User: The target is a DUF501 domain-containing protein from Oceanospirillaceae.

Target sequence: MSSPDLLTDSDIQFIEQALGRVPRGIISVSSRSPEGQPTALKMHCVVGEAPFPTHFWLCHPLLIEKINFLESQRLVKPLELLIEETPALAKAFLEDQKRYQAIRNACLTDLDKAYLLKLGILEQYLEKRGIGGIEDFSKIRCLHMQIAHLISDDNVIGQWLQDHFNILDFSEDLNEFRQRIKRDKLIENAL

Starting nanobody, numbered sequentially: QVQLVESGGGLVQAGGSLRLSCAASGSSIGYRRVGWYRQAPGKQRELVAAINPLGNPDYADSVKGRFTLSRDNAKNTVYLQMNSLKPEDTAVYYCNVEILIEYWGQGTQVTVSS

Predicted starting complex, target first:
Amino acid sequence: MSSPDLLTDSDIQFIEQALGRVPRGIISVSSRSPEGQPTALKMHCVVGEAPFPTHFWLCHPLLIEKINFLESQRLVKPLELLIEETPALAKAFLEDQKRYQAIRNACLTDLDKAYLLKLGILEQYLEKRGIGGIEDFSKIRCLHMQIAHLISDDNVIGQWLQDHFNILDFSEDLNEFRQRIKRDKLIENAL
Amino acid sequence: QVQLVESGGGLVQAGGSLRLSCAASGSSIGYRRVGWYRQAPGKQRELVAAINPLGNPDYADSVKGRFTLSRDNAKNTVYLQMNSLKPEDTAVYYCNVEILIEYWGQGTQVTVSS
């Protein structure tokens, strides 16, 4: 595995502008836009003496707003139903959950494990928590987490979103994105 | 159907260079994670390098600084530039992408002589 990508002063300024604050517990920038801007952050598993469920945190304002728009169109529930009804997609999503777990669990130090064991939650953390801390691996907590996982590693839901909506095109601003989605009825056509 | 075809392998002396190609057909691999793996005789297949959907490469410690991963979306191809090759880099190299299921190429042999 390669070394973590170091945060520069410009990265910190970008993250603060995008999120309103710089989160505690950043390990590294896990993905960058074509222009070099942070798009996702890899997060420590224990932050402030508590388990932290968001291992990959989406931090690019354009991506955040595009996903906010898609969620405002009530996409999550129909997508969960599509996963339930499509065995190949359900299998791929389960593999994503397991891989997310493996990546997160590999970042736990012996001290982190001892701390979680003292709290009585180590086994639950290691084995029962998926993307964003979700316990039901067939469900989507939010689409932001799926995109953050996609651009940091891989994720079938994130890829489905990219295939249908072309979210990762940084040359298309938010207004252009919204207009294209509505004009071409892309949400209706995807479902 | 997605097909991946590796090419560019061969025999090279230690310190030499090779450029591997992974050409995809049947689906676009732009905005996809594409990985390069290698397998030496008697050893398990190991990840060498991967490029994420935004074009950011990541490398195994054993090849970092010597190998460079890149993507050409117009040719639907991913390249692995291998410099300062060592005998321990001798292996069959495979590329891989997952589009609901895993797709693998047939592999290309790289042999580095001392």

Advisor: All structures and binding outcomes here are computer predictions, not measurements.

User: The binder's N56, in CDR2, hydrogen-bonds to target S31 and the backbone of target R32, and rests against that arginine. What does N56Q do?

Advisor: The predicted effect is strongly negative, leaving no reliable binding pose. Glutamine keeps the amide, but its extra carbon probably pushes that group past its partners. The starting design remains the incumbent.

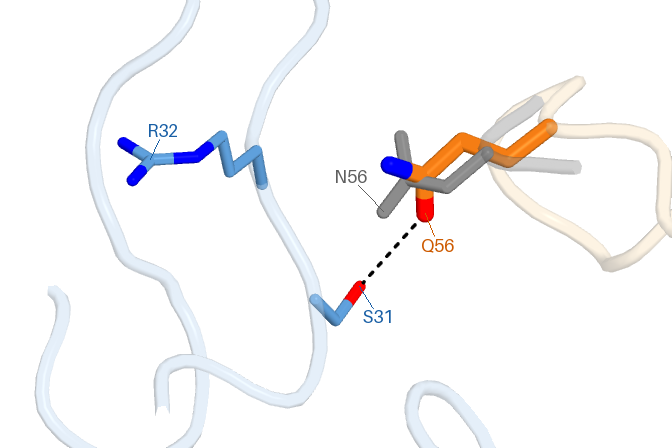
N56Q beside target S31 and R32, with the old side chain gray, the new one orange and target residues blue. Throughout, dashed lines are the polar contacts of just the one model drawn; the text follows the consensus of the predictions, so the two can differ.

User: Nearby, binder N52 hydrogen-bonds to target S31 and the I151 backbone. How does N52L fare?

Advisor: It has a positive predicted effect and becomes the incumbent. Leucine gives up those bonds and lies against target S152 and D153, while binder P53 gains contact with target I151 and binder N56 with target S31. Closer packing of the loop may outweigh the lost bonds.

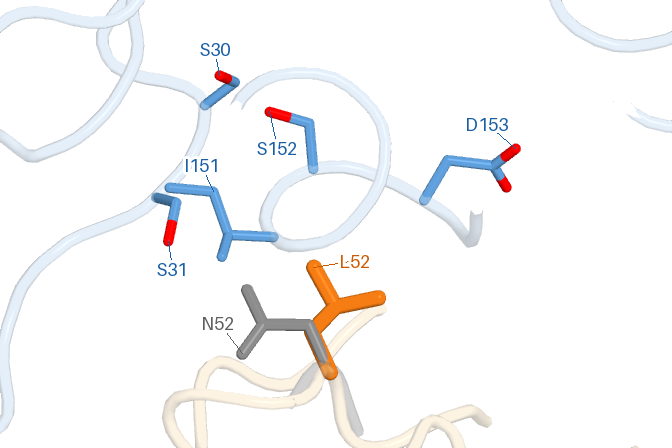
N52L with target S30, S31 and I151 to D153.

User: In CDR1, binder R32 touches target Q159 and forms a salt bridge with D163. What about R32N?

Advisor: No dependable pose emerges, and the predicted effect is sharply negative. Asparagine is short and neutral, so it likely lacks both the reach and the charge to pair with D163. R32 stays.

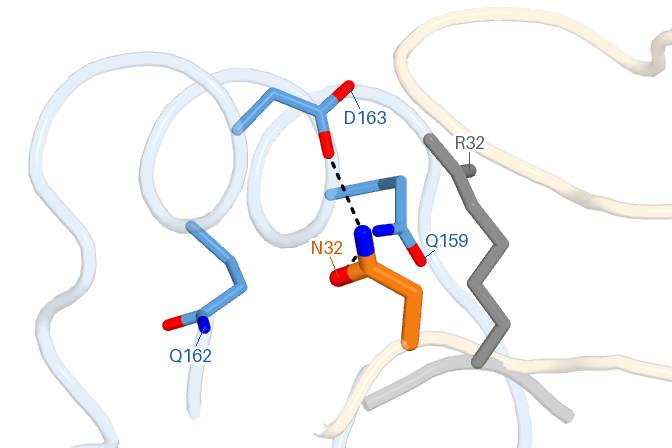
R32N with target Q159, Q162 and D163.

User: Binder L54, in CDR2, nestles among target T39, I151, L168 and F170. What happens with L54R?

Advisor: This mutant is rejected for a large negative predicted effect, with no credible complex. The pocket is mostly hydrophobic, and burying a charge there would probably be costly.

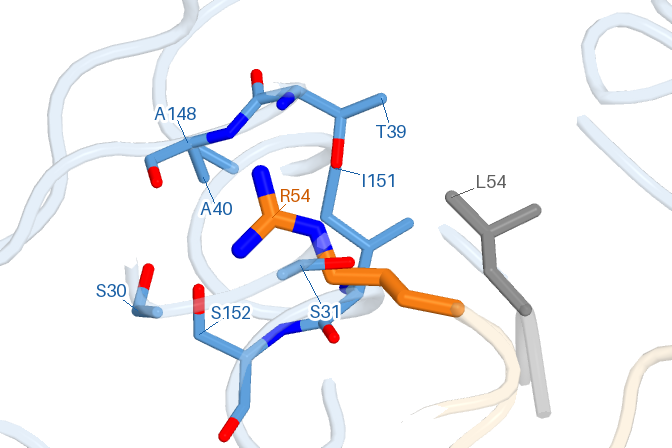
L54R laid onto the earlier design's pose, near target residues including T39, I151 and S152.

User: Next door, binder P53 sits against target L150 and I151. And P53E?

Advisor: The predicted effect is heavily negative, and the binder has no trustworthy placement. Glutamate brings a charge to a nonpolar surface and removes the ring that restrains the loop; either could be responsible. Proline is kept.

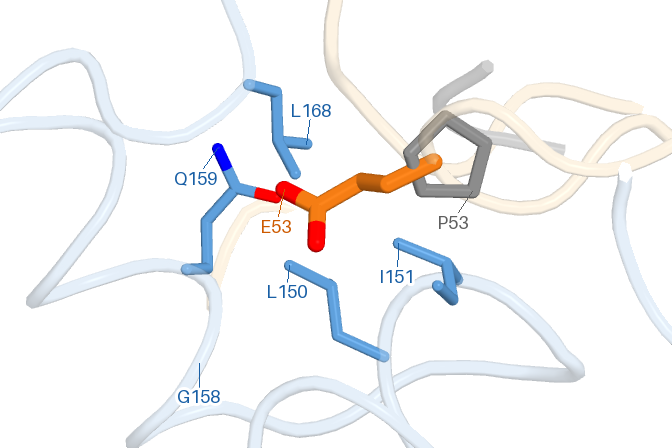
P53E laid onto the earlier design's pose, near target residues including L150, I151 and L168.

User: Binder L52 lies against target S152 and D153. What does its isomer do in L52I?

Advisor: The result is a strongly negative predicted effect with no convincing pose, so leucine stays. Isoleucine branches right beside the backbone, which may crowd the loop or distort it. Hydrophobicity alone seems insufficient here.

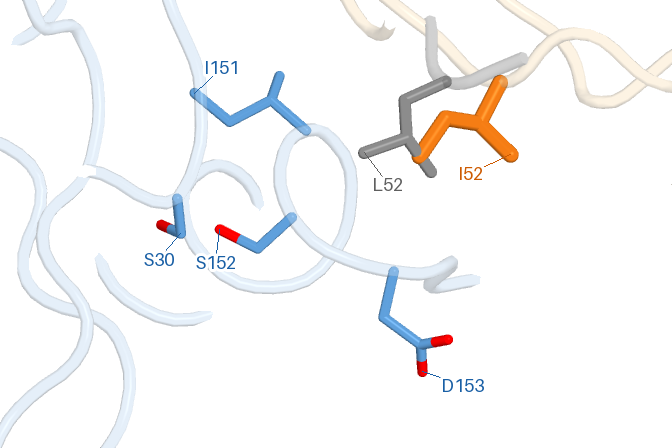
L52I with target S30, I151, S152 and D153.

User: Binder G30, in CDR1, has no lasting contact with the target. How does G30K turn out?

Advisor: The predicted effect is positive, making this mutant the incumbent. Lysine has no lasting contact either, and binder D58, Y59 and K64 lose hydrogen bonds to target M1 and S2. The contacts do not explain the gain. A stiffer loop or long-range attraction to the acidic target surface is only a guess.

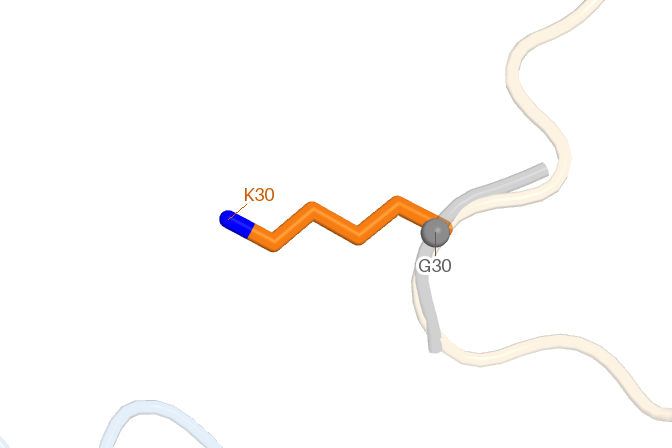
G30K, with no target residue close enough to be drawn.

User: With K30 in place, what if L52N swaps the binder's leucine, against target S152 and D153, back to asparagine?

Advisor: That reversal has a negative predicted effect and is dropped. The hydrogen bonds to target S31 and I151 return, and others appear with target Q159, S2 and S3, but binder R33 loses its bond to the target D153 backbone. Contact around S152 and D153 appears to be worth more than these additions.

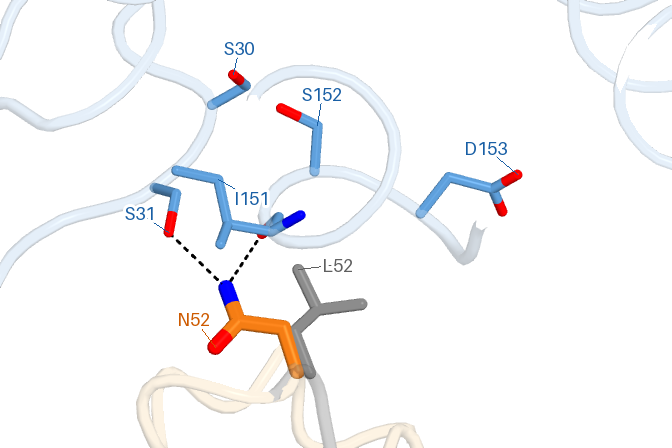
L52N with target S30, S31 and I151 to D153.

User: In CDR3, binder E98 sits close to target D154, which is also negatively charged. What comes of E98R?

Advisor: A positive predicted effect makes it the new incumbent. Arginine forms salt bridges with target E95, D96 and D154. Turning repulsion into attraction at this acidic patch likely outweighs the like charge of nearby target R99.

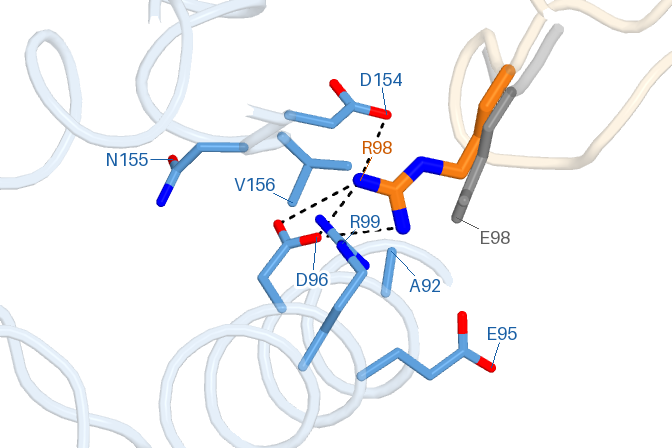
E98R with target residues including E95, D96, R99 and D154.

User: Binder L100, also in CDR3, leans on target L89. What does L100G do?

Advisor: The predicted effect is neutral, so the incumbent stands. Glycine makes no persistent contact, and binder R98 loses its salt bridge with target E95. Neither that bridge nor the leucine contact seems essential.

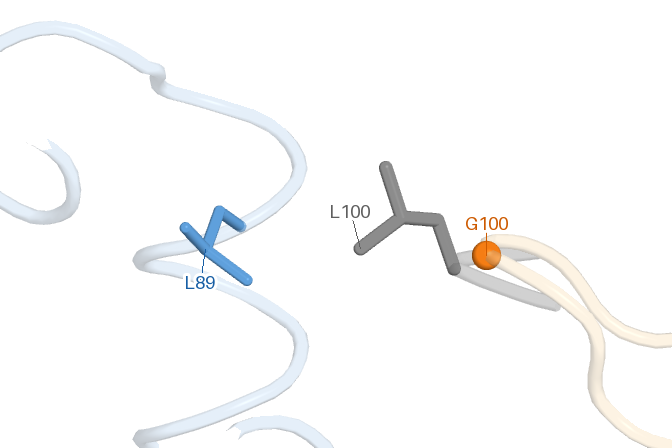
L100G with target L89.

User: Back at binder L54, surrounded by target T39, I151, L168 and F170, how does L54E fare?

Advisor: The predicted effect is severely negative, with no reliable pose, and L54 is retained. Together with L54R, this suggests the pocket resists charge of either sign, probably because nothing there makes up for the water a buried charge must shed.

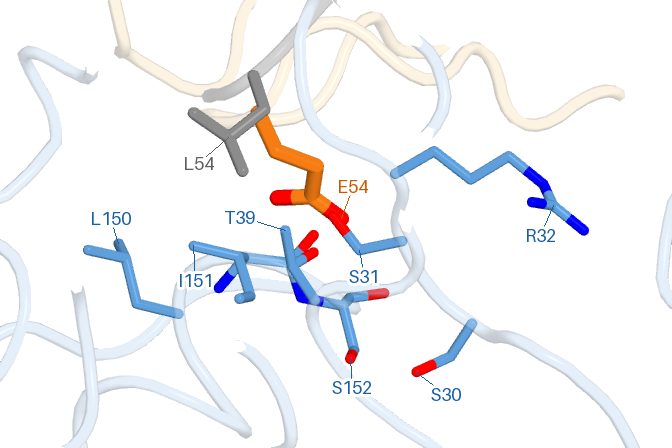
L54E laid onto the earlier design's pose, near target residues including T39, L150 and I151.

User: Binder Y31, in CDR1, touches target Q162 and L168, and its backbone hydrogen-bonds to Q159. What about Y31W?

Advisor: This substitution is about neutral in predicted effect and is not adopted. Tryptophan keeps Q162 and L168 and reaches target D169, but the backbone bond is gone. Either aromatic ring seems to cover this surface adequately.

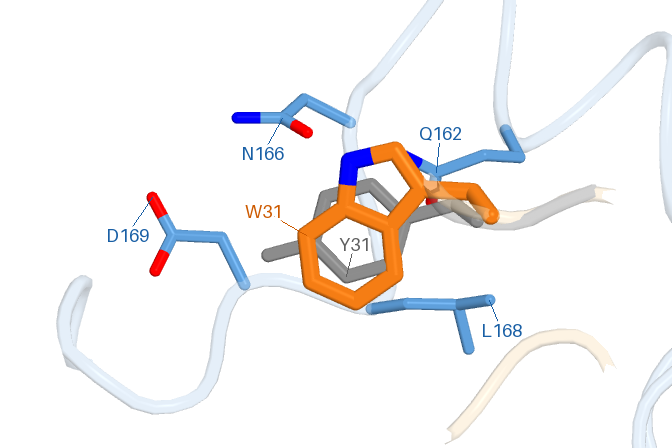
Y31W with target Q162, N166, L168 and D169.

User: Binder R32 still touches target Q159 and pairs with D163. What happens with R32K?

Advisor: The predicted effect is negligible, and arginine stays. Lysine preserves both interactions, while the backbone hydrogen bond to target Q159 passes from binder Y31 to binder R98. Set beside R32N, this suggests that a long, positive side chain is what counts.

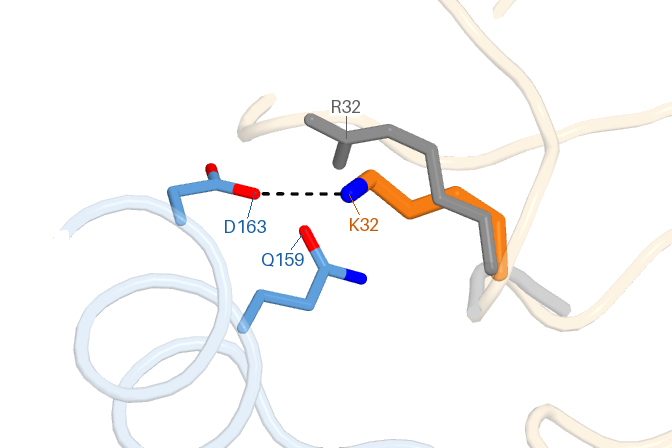
R32K with target Q159 and D163.

User: Binder R98 bridges to target E95, D96 and D154, near target R99. And R98S?

Advisor: Here the predicted effect is negative, so R98 is kept. Serine only grazes D154 and the salt bridges vanish, although binder L100 picks up target A88. Arginine therefore seems to contribute attraction of its own, beyond removing glutamate's repulsion.

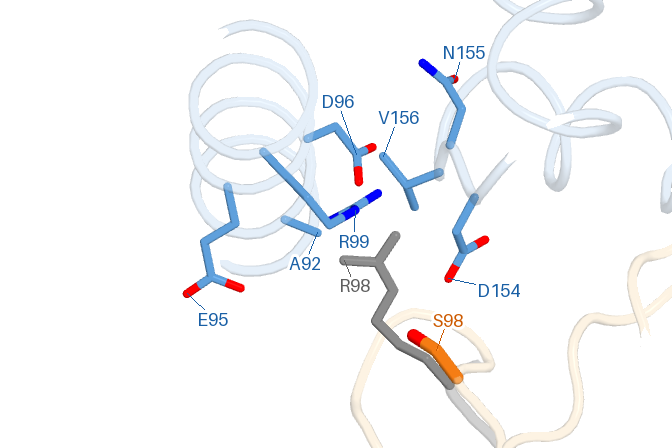
R98S with target residues including E95, D96, R99 and D154.

User: What does L54N do in the pocket where the binder's leucine meets target T39, I151, L168 and F170?

Advisor: Its predicted effect is negative, though milder than for the charged residues, and it is set aside. Asparagine hydrogen-bonds to target S31 and the target R32 backbone, but of the pocket it retains only I151. Binder L52, P53 and N56 also lose packing. The new polar bonds apparently cannot replace hydrophobic burial.

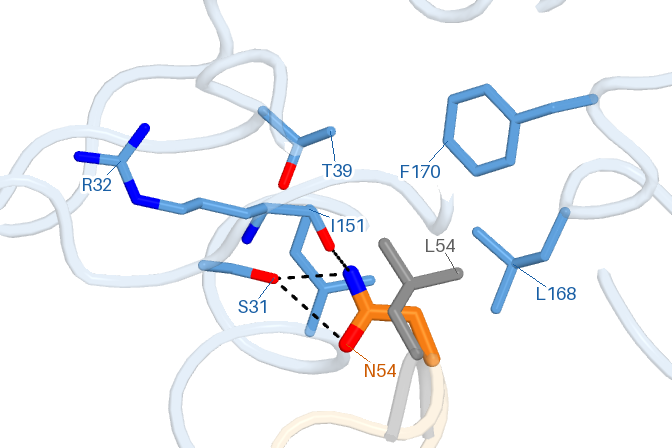
L54N with target S31, R32, T39, I151, L168 and F170.

User: How about L54F, in place of the same leucine against target T39, I151, L168 and F170?

Advisor: The predicted effect is essentially neutral, leaving the incumbent unchanged. Phenylalanine keeps those neighbors and adds target P34 and L63. However, binder N56 loses its hold on target S31, and binder Y31 its bond to target Q159. The pocket accepts a larger hydrophobic group, but these losses may cancel the benefit.

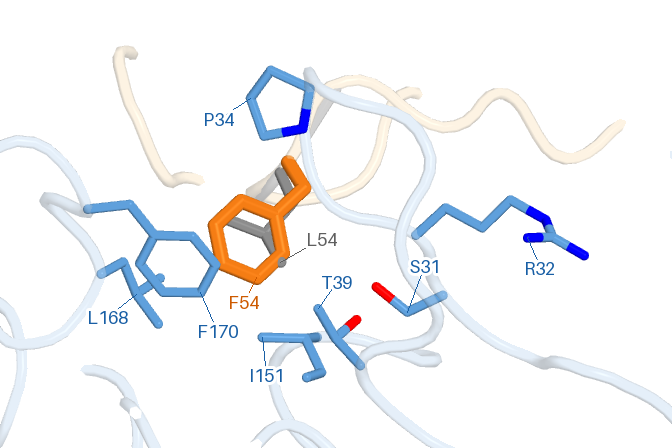
L54F with target residues including P34, T39, I151, L168 and F170.

User: Binder L52 rests against target S152 and D153. What does L52F do?

Advisor: Again the predicted effect is neutral, and leucine remains. Phenylalanine touches the same residues. Binder N56 gains contact with target R32, while binder R33 loses its hydrogen bond and salt bridge to target D153. Like leucine, phenylalanine branches farther from the backbone than isoleucine does, which may be why it fits.

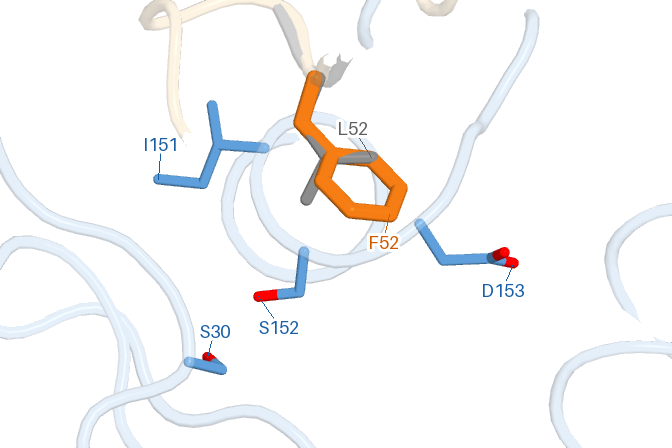
L52F with target S30, I151, S152 and D153.

User: Which design is best overall, and what does this target want from a binder?

Advisor: The best carries G30K, N52L and E98R. Their combined predicted effect is strongly positive relative to the start, and the interface is modelled with confidence.

Final sequence: QVQLVESGGGLVQAGGSLRLSCAASGSSIKYRRVGWYRQAPGKQRELVAAILPLGNPDYADSVKGRFTLSRDNAKNTVYLQMNSLKPEDTAVYYCNVRILIEYWGQGTQVTVSS

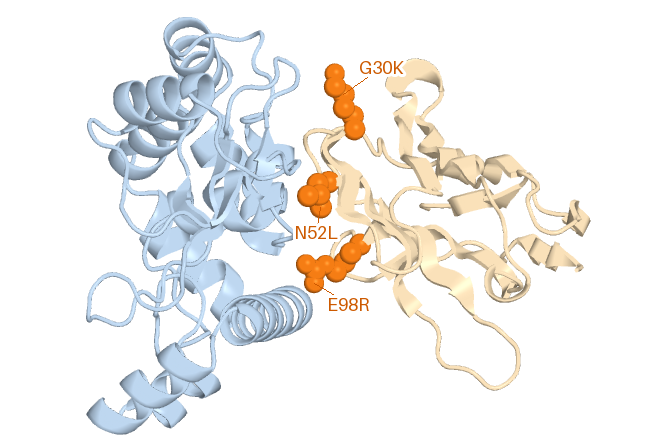
The final complex, with the target pale blue, the binder pale orange and side chains that differ from the start as orange spheres.

The predictions favor a closely fitted, largely nonpolar CDR2. Binder position 54 needs a hydrophobic side chain, leucine or phenylalanine, in the pocket of target T39, I151, L168 and F170. The same residues suit position 52, against target S152 and D153. Proline at 53 meets target L150 and I151, and asparagine at 56 bonds to target S31 and the target R32 backbone.

Around that core, they favor long, positive side chains facing the target's acids: arginine or lysine at binder 32 for D163, and arginine at 98 for E95, D96 and D154. Binder R33 pairs with target D153, though no substitution tests it. Lysine at 30 helps without lasting contact, tyrosine and tryptophan serve about equally at 31, and the side chain at 100 appears dispensable.

The choices to avoid, by these predictions, are charged or polar residues at 54, glutamate at 53, isoleucine or asparagine at 52, glutamine at 56, asparagine at 32, and glutamate or serine at 98.